Designing a minibinder against an SMI1/KNR4 family protein

The starting design is a helical minibinder of 94 residues that rests mainly on its second helix against the target, an SMI1/KNR4 family protein from Amycolatopsis. All structures here are computed, and every verdict on binding is a prediction from a modeled interface rather than a measurement.

Target sequence: MGASGWDYRAPYAGSVDATLIAVRERALASGDYLWPWEEFDAGETVPRPTTLAELDEAMEAEEFWDVGTHSILDVRGVATEDSFSAIRPLSARELDQVFGTRQPSAADFERVQQAGALAALEGESWSGRSVVIHRNGSPEEVYFWGHSGD

Starting design: GLEERAERLREEIYAIVEAMRKDKSPENKYLRAQIKKIAEFLDDPDDLRALLEFLESQQENGFSLDEFQAFVREELPEFPSPEMQERIRRRRRQ

Backbone model:
Amino acid sequence: MGASGWDYRAPYAGSVDATLIAVRERALASGDYLWPWEEFDAGETVPRPTTLAELDEAMEAEEFWDVGTHSILDVRGVATEDSFSAIRPLSARELDQVFGTRQPSAADFERVQQAGALAALEGESWSGRSVVIHRNGSPEEVYFWGHSGD
Amino acid sequence: GLEERAERLREEIYAIVEAMRKDKSPENKYLRAQIKKIAEFLDDPDDLRALLEFLESQQENGFSLDEFQAFVREELPEFPSPEMQERIRRRRRQ
């Protein structure tokens, strides 16, 4: 089996970047991700990280990238253009086309999600998308989705 | 024989992968891991030669994950075969 899809909805933490960090910290703490060194019977075992800094150290190893975590931990940051191991927030054009607004509300988001329109916006494996969900014109939540892993 | 020729081609591929280690980016690490996996599990010398030729051109022009993925789709249509998938699965579980 190949890559796994994932999605996360989280309170806005001041920016999409900060929200991504918070989501990654929550995923790390929950243990709800695949750990590459638990998938190989290949000698030395690297323990699961307890901090994002420890995760970054584990991600230096080539072995990490052979398998991935099949989770948001596989993306390291936010970028304005598609790039490997990154979240690209929906563009203004995508927001207009999909939501009819650049500040979708929770109701807007849920209508589009129920219609299945978000899946078509995914890019390559090891990348993802985000959209900021608004309340009365202010950011309230961020939704992240994508797919990654071997 | 075929097996001997394939192994010589793998050795050349692995030498290129080692040279790629200069690039510390996550994309390069992912690419190196994928190249080694493909080279390990391809048995056909013609496929290994095609991979080697692709990598040699990338050495001159820069390594690109997008171009590699296109190469695999277009030039290695049988990879991974069901037989190869089973071998990969066994290696991971042992």

The binder's P26, E27, Y30 and L65 gather around an aromatic patch formed by the target's W65, F84 and W126. Along helix 2, K29 forms a salt bridge with the target's E60, R32 and K36 with its E62, and K37 with its D66. From helix 5, R92 reaches the target's D150. Each trial mutates the running best, initially this design, and is compared with it.

Trial 1. What does R92→S do in helix 5?

Prediction: It is expected to reduce affinity. Arginine pairs with the target's D150, whereas serine is short and uncharged, and the variant has no reliable placement on the target. The lost charge pair may be responsible.

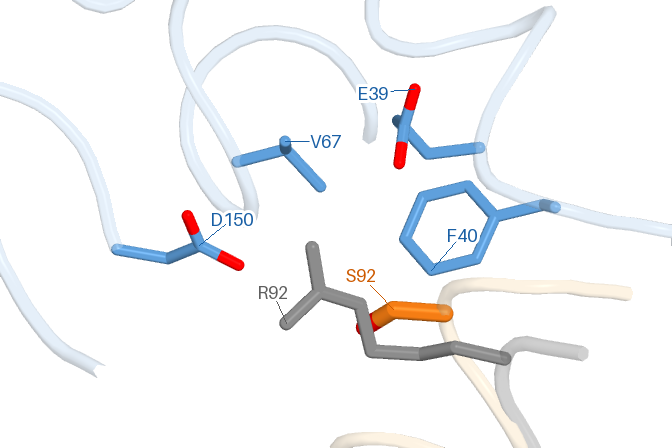
R92→S on the earlier pose near the target's E39, F40 and D150, with the old side chain gray, the new one orange and target residues blue. In every panel, a dashed line is a polar contact in that particular model; the text goes by what most predictions agree on, which may be fewer bonds.

Trial 2. How does R92→W compare?

Prediction: It ranks worse, and the binding mode is again uncertain. Tryptophan offers bulk but no salt bridge to the target's D150, so size alone seems not to replace arginine. R92 stays.

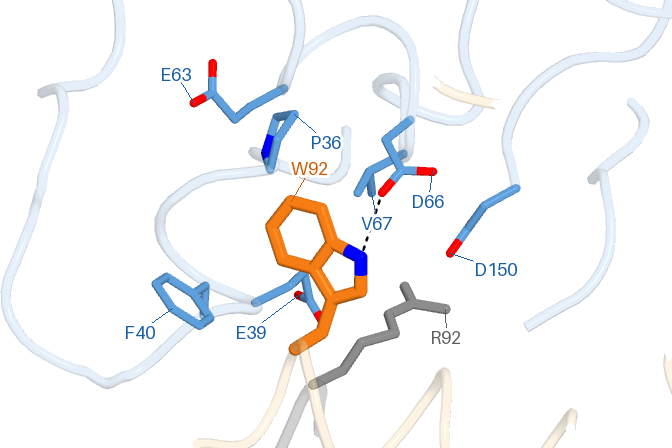
R92→W near the target's E39, F40, D66 and D150.

Trial 3. What follows from P26→D in helix 2?

Prediction: The mutation is predicted to strengthen binding. Proline lies against the target's W65, R76 and F84. Aspartate keeps the aromatic contacts and forms a salt bridge with R76, which plausibly outweighs the hydrogen bonds that the binder's K29 and A33 lose. D26 joins the running best.

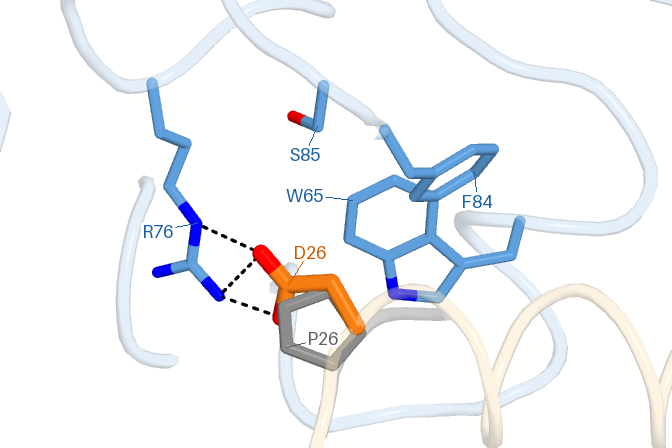
P26→D with the target's W65, R76 and F84.

Trial 4. What is the effect of K29→R, one turn along?

Prediction: Affinity is expected to stay about the same. Both side chains touch the target's E60 and W65 and sit near its like-charged R76. Arginine trades the salt bridge with E60 for a hydrogen bond to its backbone, apparently an even exchange. K29 is retained.

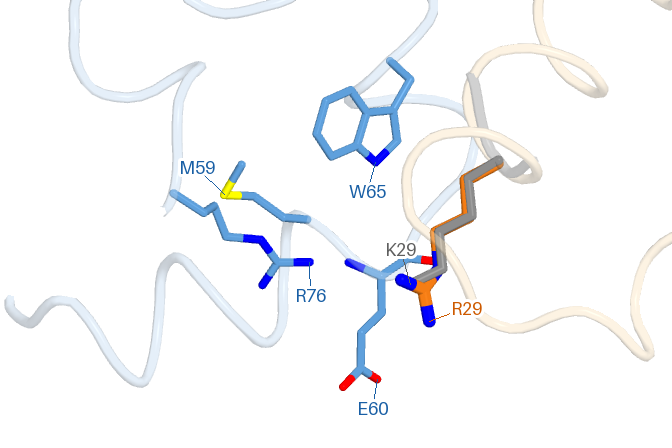
K29→R with the target's E60, W65 and R76.

Trial 5. How does Y30→M + Q34→H + R92→N fare?

Prediction: It ranks far worse, and the complex cannot be modeled with confidence. In the running best, Y30 nestles against the target's W65, F84 and W126, Q34 grazes its W65 and D66, and R92 engages its D41 and D150. Losing the ring or the charge could matter, but no mutation is isolated.

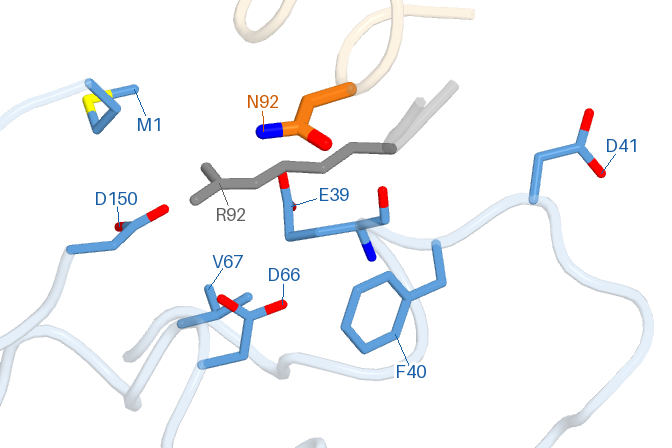
R92→N on the earlier pose, near the target's F40, D41 and D150.

Trial 6. What comes of Q69→E in helix 4?

Prediction: The score is essentially unchanged. Glutamine only brushes the target's E124, and glutamate puts a like charge beside it. This contact may be too peripheral to matter. Q69 stays.

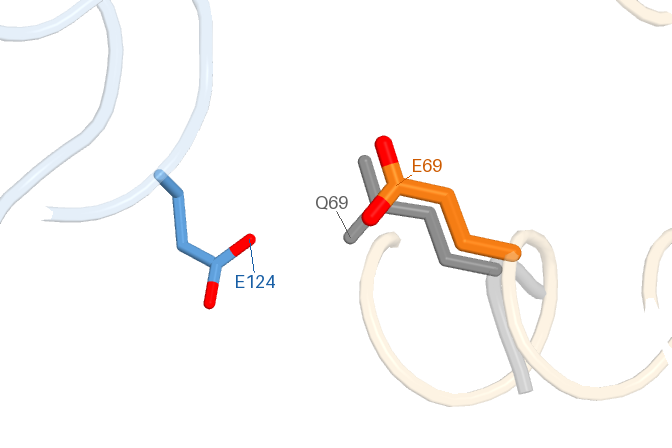
Q69→E beside the target's E124.

Trial 7. What about N61→S in helix 3?

Prediction: It is inferior by the score and is dropped. Neither side chain makes lasting contact with the target. The binder's A33 loses touch with the target's E62, but the contacts offer no direct explanation.

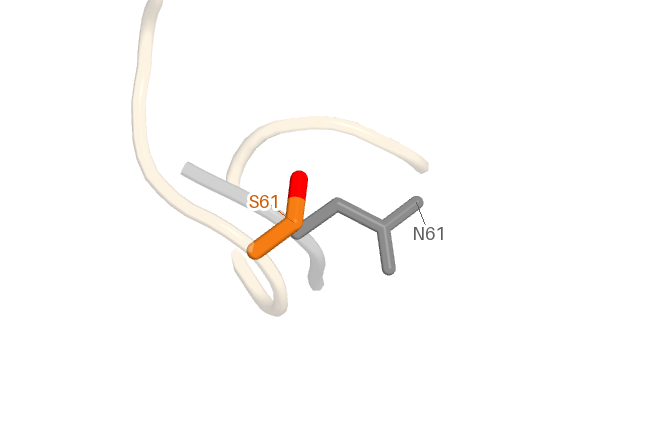
N61→S, with no target residue close enough to draw.

Trial 8. What happens with K29→D?

Prediction: Predicted affinity decreases sharply, and no dependable pose emerges. Lysine pairs with the target's E60 and lies along its W65. Aspartate is shorter and probably repels E60, a cost that the nearby target R76 does not appear to offset.

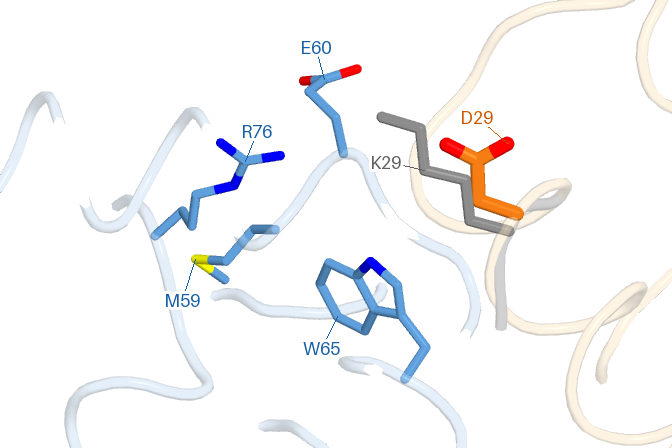
K29→D on the earlier pose, with the target's E60, W65 and R76.

Trial 9. Where does Y30→L + K37→Q + R91→N rank?

Prediction: It ranks far worse, with its placement unresolved. The changes remove the ring facing the target's aromatic patch and the charge paired with its D66, while R91 has no regular partner. The first two are likelier causes, though their effects cannot be separated.

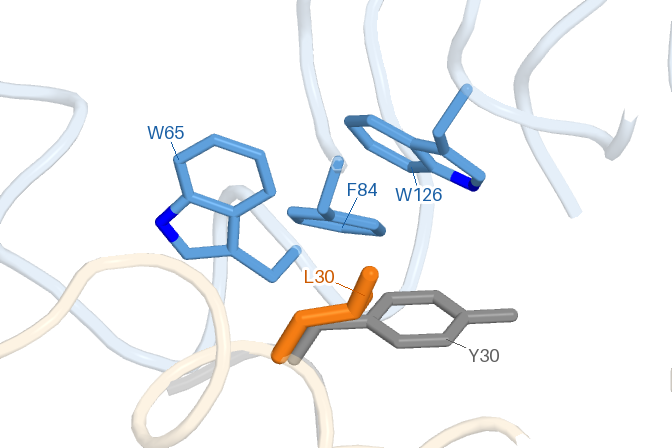
Y30→L on the earlier pose, with the target's W65, F84 and W126.

Trial 10. What does E27→K + R91→L + R92→I do?

Prediction: The set is expected to reduce affinity and is discarded. K27 still touches the target's F84, and position 91 remains unengaged, but I92 loses arginine's contacts with the target's D41 and D150. The pose shifts, pairing the binder's R93 with the target's E39 and bringing the binder's D66 near the target's like-charged E124. The result fits the earlier losses at position 92 without isolating that cause.

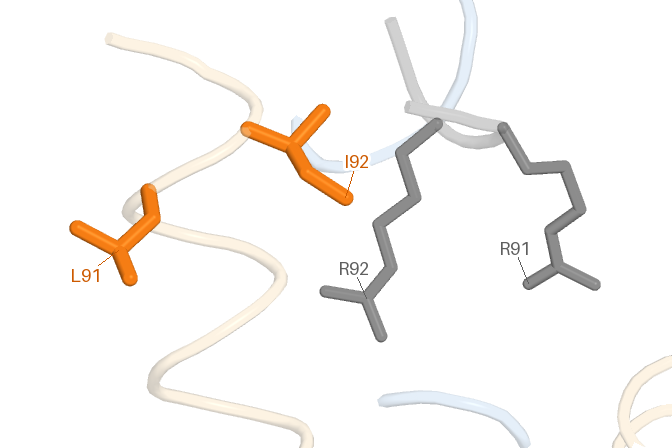
R92→I and R91→L, with the old binder laid onto the new pose and no target residue close enough to draw.

Trial 11. How does K29→F perform?

Prediction: It is predicted to weaken binding greatly, and the model finds no convincing arrangement. Phenylalanine could in principle meet the target's W65, but it cannot form lysine's salt bridge with the target's E60. Together with the arginine and aspartate results, this suggests a need for a long, positive side chain.

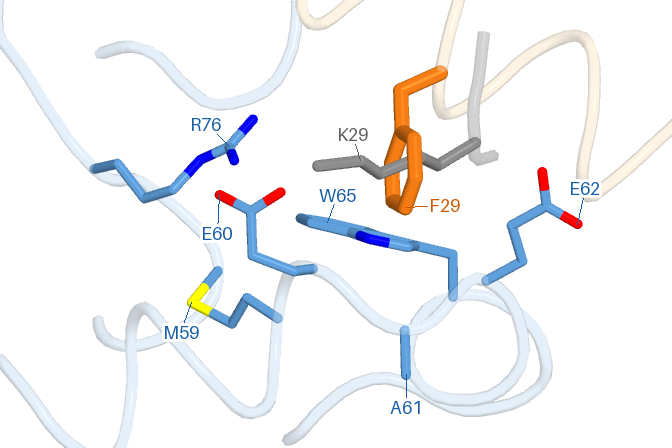
K29→F among the target's E60, E62, W65 and R76.

Trial 12. What results from N28→S + K29→R + M84→F?

Prediction: Predicted affinity increases greatly, and all three mutations enter the running best. R29 gives up the salt bridge with the target's E60, hydrogen-bonds to its backbone and adds contact with the target's E62. The binder's Q34 gains a hydrogen bond to the target's W65 backbone, K37 settles against the target's D66, and Q85 meets its D150, while R92 loses its D150 salt bridge.

Binder positions 28 and 84 have no persistent target contact before or after. Since K29→R alone is neutral, the other mutations may help by adjusting how the helices sit, perhaps in concert with it.

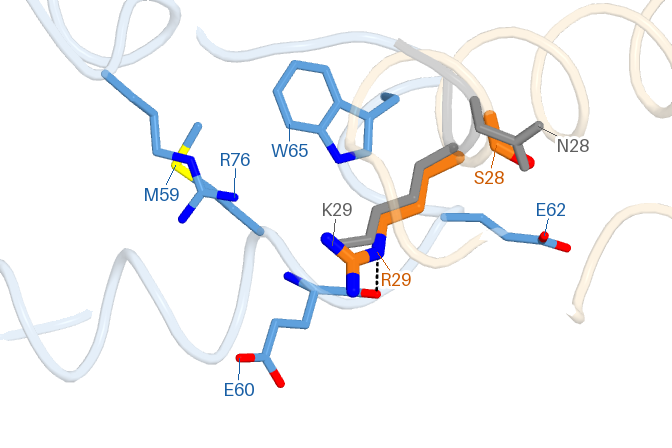
K29→R and N28→S, with the target's E60, E62, W65 and R76.

Trial 13. What is the effect of A33→S in helix 2?

Prediction: It is far inferior by the score. Alanine fits against the target's W65 and D66, whereas serine touches its W65 and E62. The binder loses the Q34 bond to W65, the K37 salt bridge to D66 and the Q85 contact with the target's D150, although R93 gains a salt bridge to the target's D41. The added hydroxyl probably disturbs a close fit, and A33 stays.

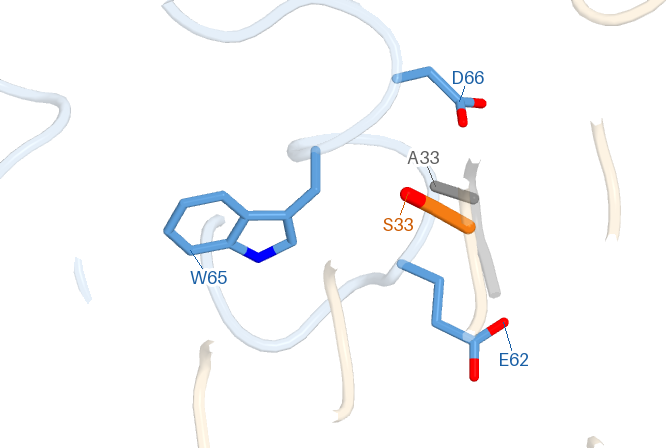
A33→S with the target's E62, W65 and D66.

Trial 14. What does Q34→E do at the next position?

Prediction: It is expected to reduce affinity substantially. Glutamine hydrogen-bonds to the backbone of the target's W65 and D66, while glutamate holds no stable contact, and the binder's A33 and K37 lose contacts too. Glutamate lacks the amide's hydrogen-bond donor and may be repelled by D66. Q34 stays.

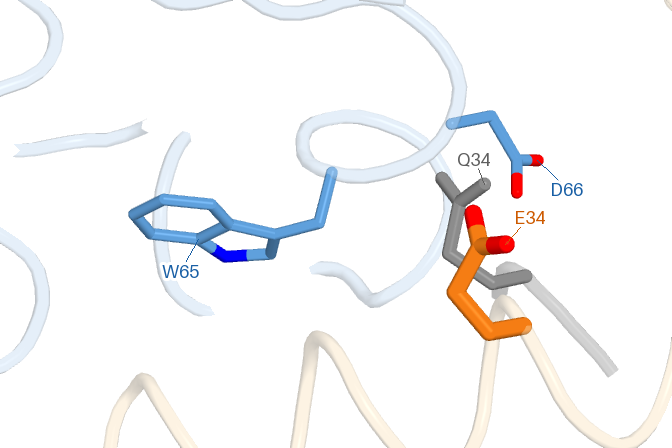
Q34→E with the target's W65 and D66.

Trial 15. How does D26→A + A33→G + K37→Q fare?

Prediction: It ranks far worse and has no trustworthy pose. The set removes the charges paired with the target's R76 and D66, along with the methyl group lying against its W65 and D66. Glycine may also loosen the helix. Any of these could contribute.

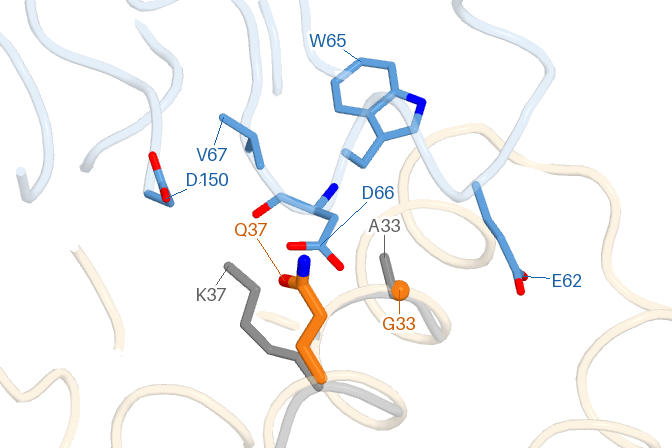
K37→Q and A33→G on the earlier pose, with the target's E62, W65 and D66.

Trial 16. What follows from Q34→K + K36→N + E86→L?

Prediction: The combination is predicted to weaken binding markedly and is not kept. K34 retains the hydrogen bond to the target's D66 backbone but loses the one to its W65. N36 only skims the target's E62, where lysine forms a salt bridge, and L86 loses glutamate's bond to the target's M1 backbone. The binder's K37, Q85 and R89 also shed contacts, so the cost may be shared.

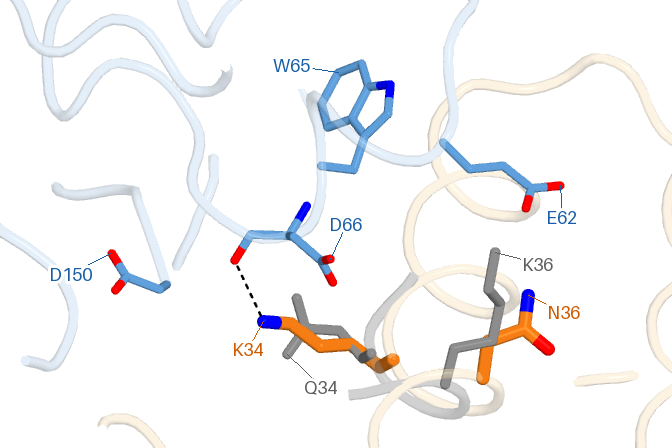
Q34→K and K36→N with the target's E62, W65 and D66.

The best design overall comes from trial 12 and carries P26→D + N28→S + K29→R + M84→F. It ranks far better than the start, and its modeled interface is confident.

Final design: GLEERAERLREEIYAIVEAMRKDKSDESRYLRAQIKKIAEFLDDPDDLRALLEFLESQQENGFSLDEFQAFVREELPEFPSPEFQERIRRRRRQ

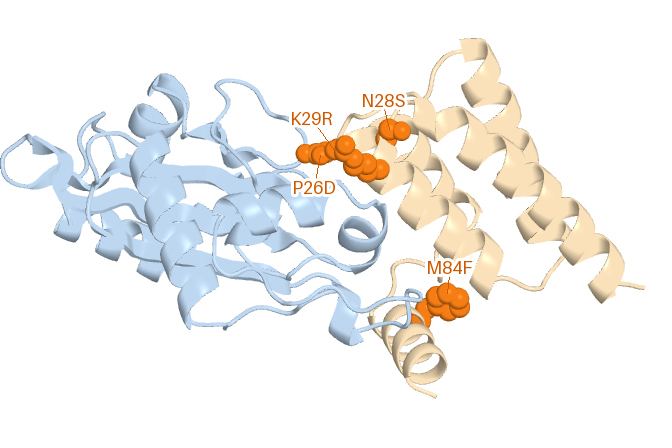
The final complex, with the target pale blue, the binder pale orange and side chains that differ from the start as orange spheres.

The predictions favor a binder whose helix 2 covers the target's aromatic patch and complements the surrounding charges. They favor aspartate at 26 for the target's R76, a long positive side chain at 29 for its E60 and W65, a small alanine at 33, and glutamine at 34 for the backbone of its W65 and D66. Y30 on the aromatic patch, K36 by the target's E62 and K37 by its D66 also look worth keeping, though they are changed only in combinations.

Helix 5 supplies a second contact area. Arginine is preferred at 92 and finally meets the target's F40 and D66, while R89 pairs with the target's E39 and D150. The binder's S28 and F84 belong to the favored combination, though their separate roles are unknown. The predictions argue against aspartate or phenylalanine at 29, serine at 33 or 61, glutamate at 34, and removing the positive charge at 92.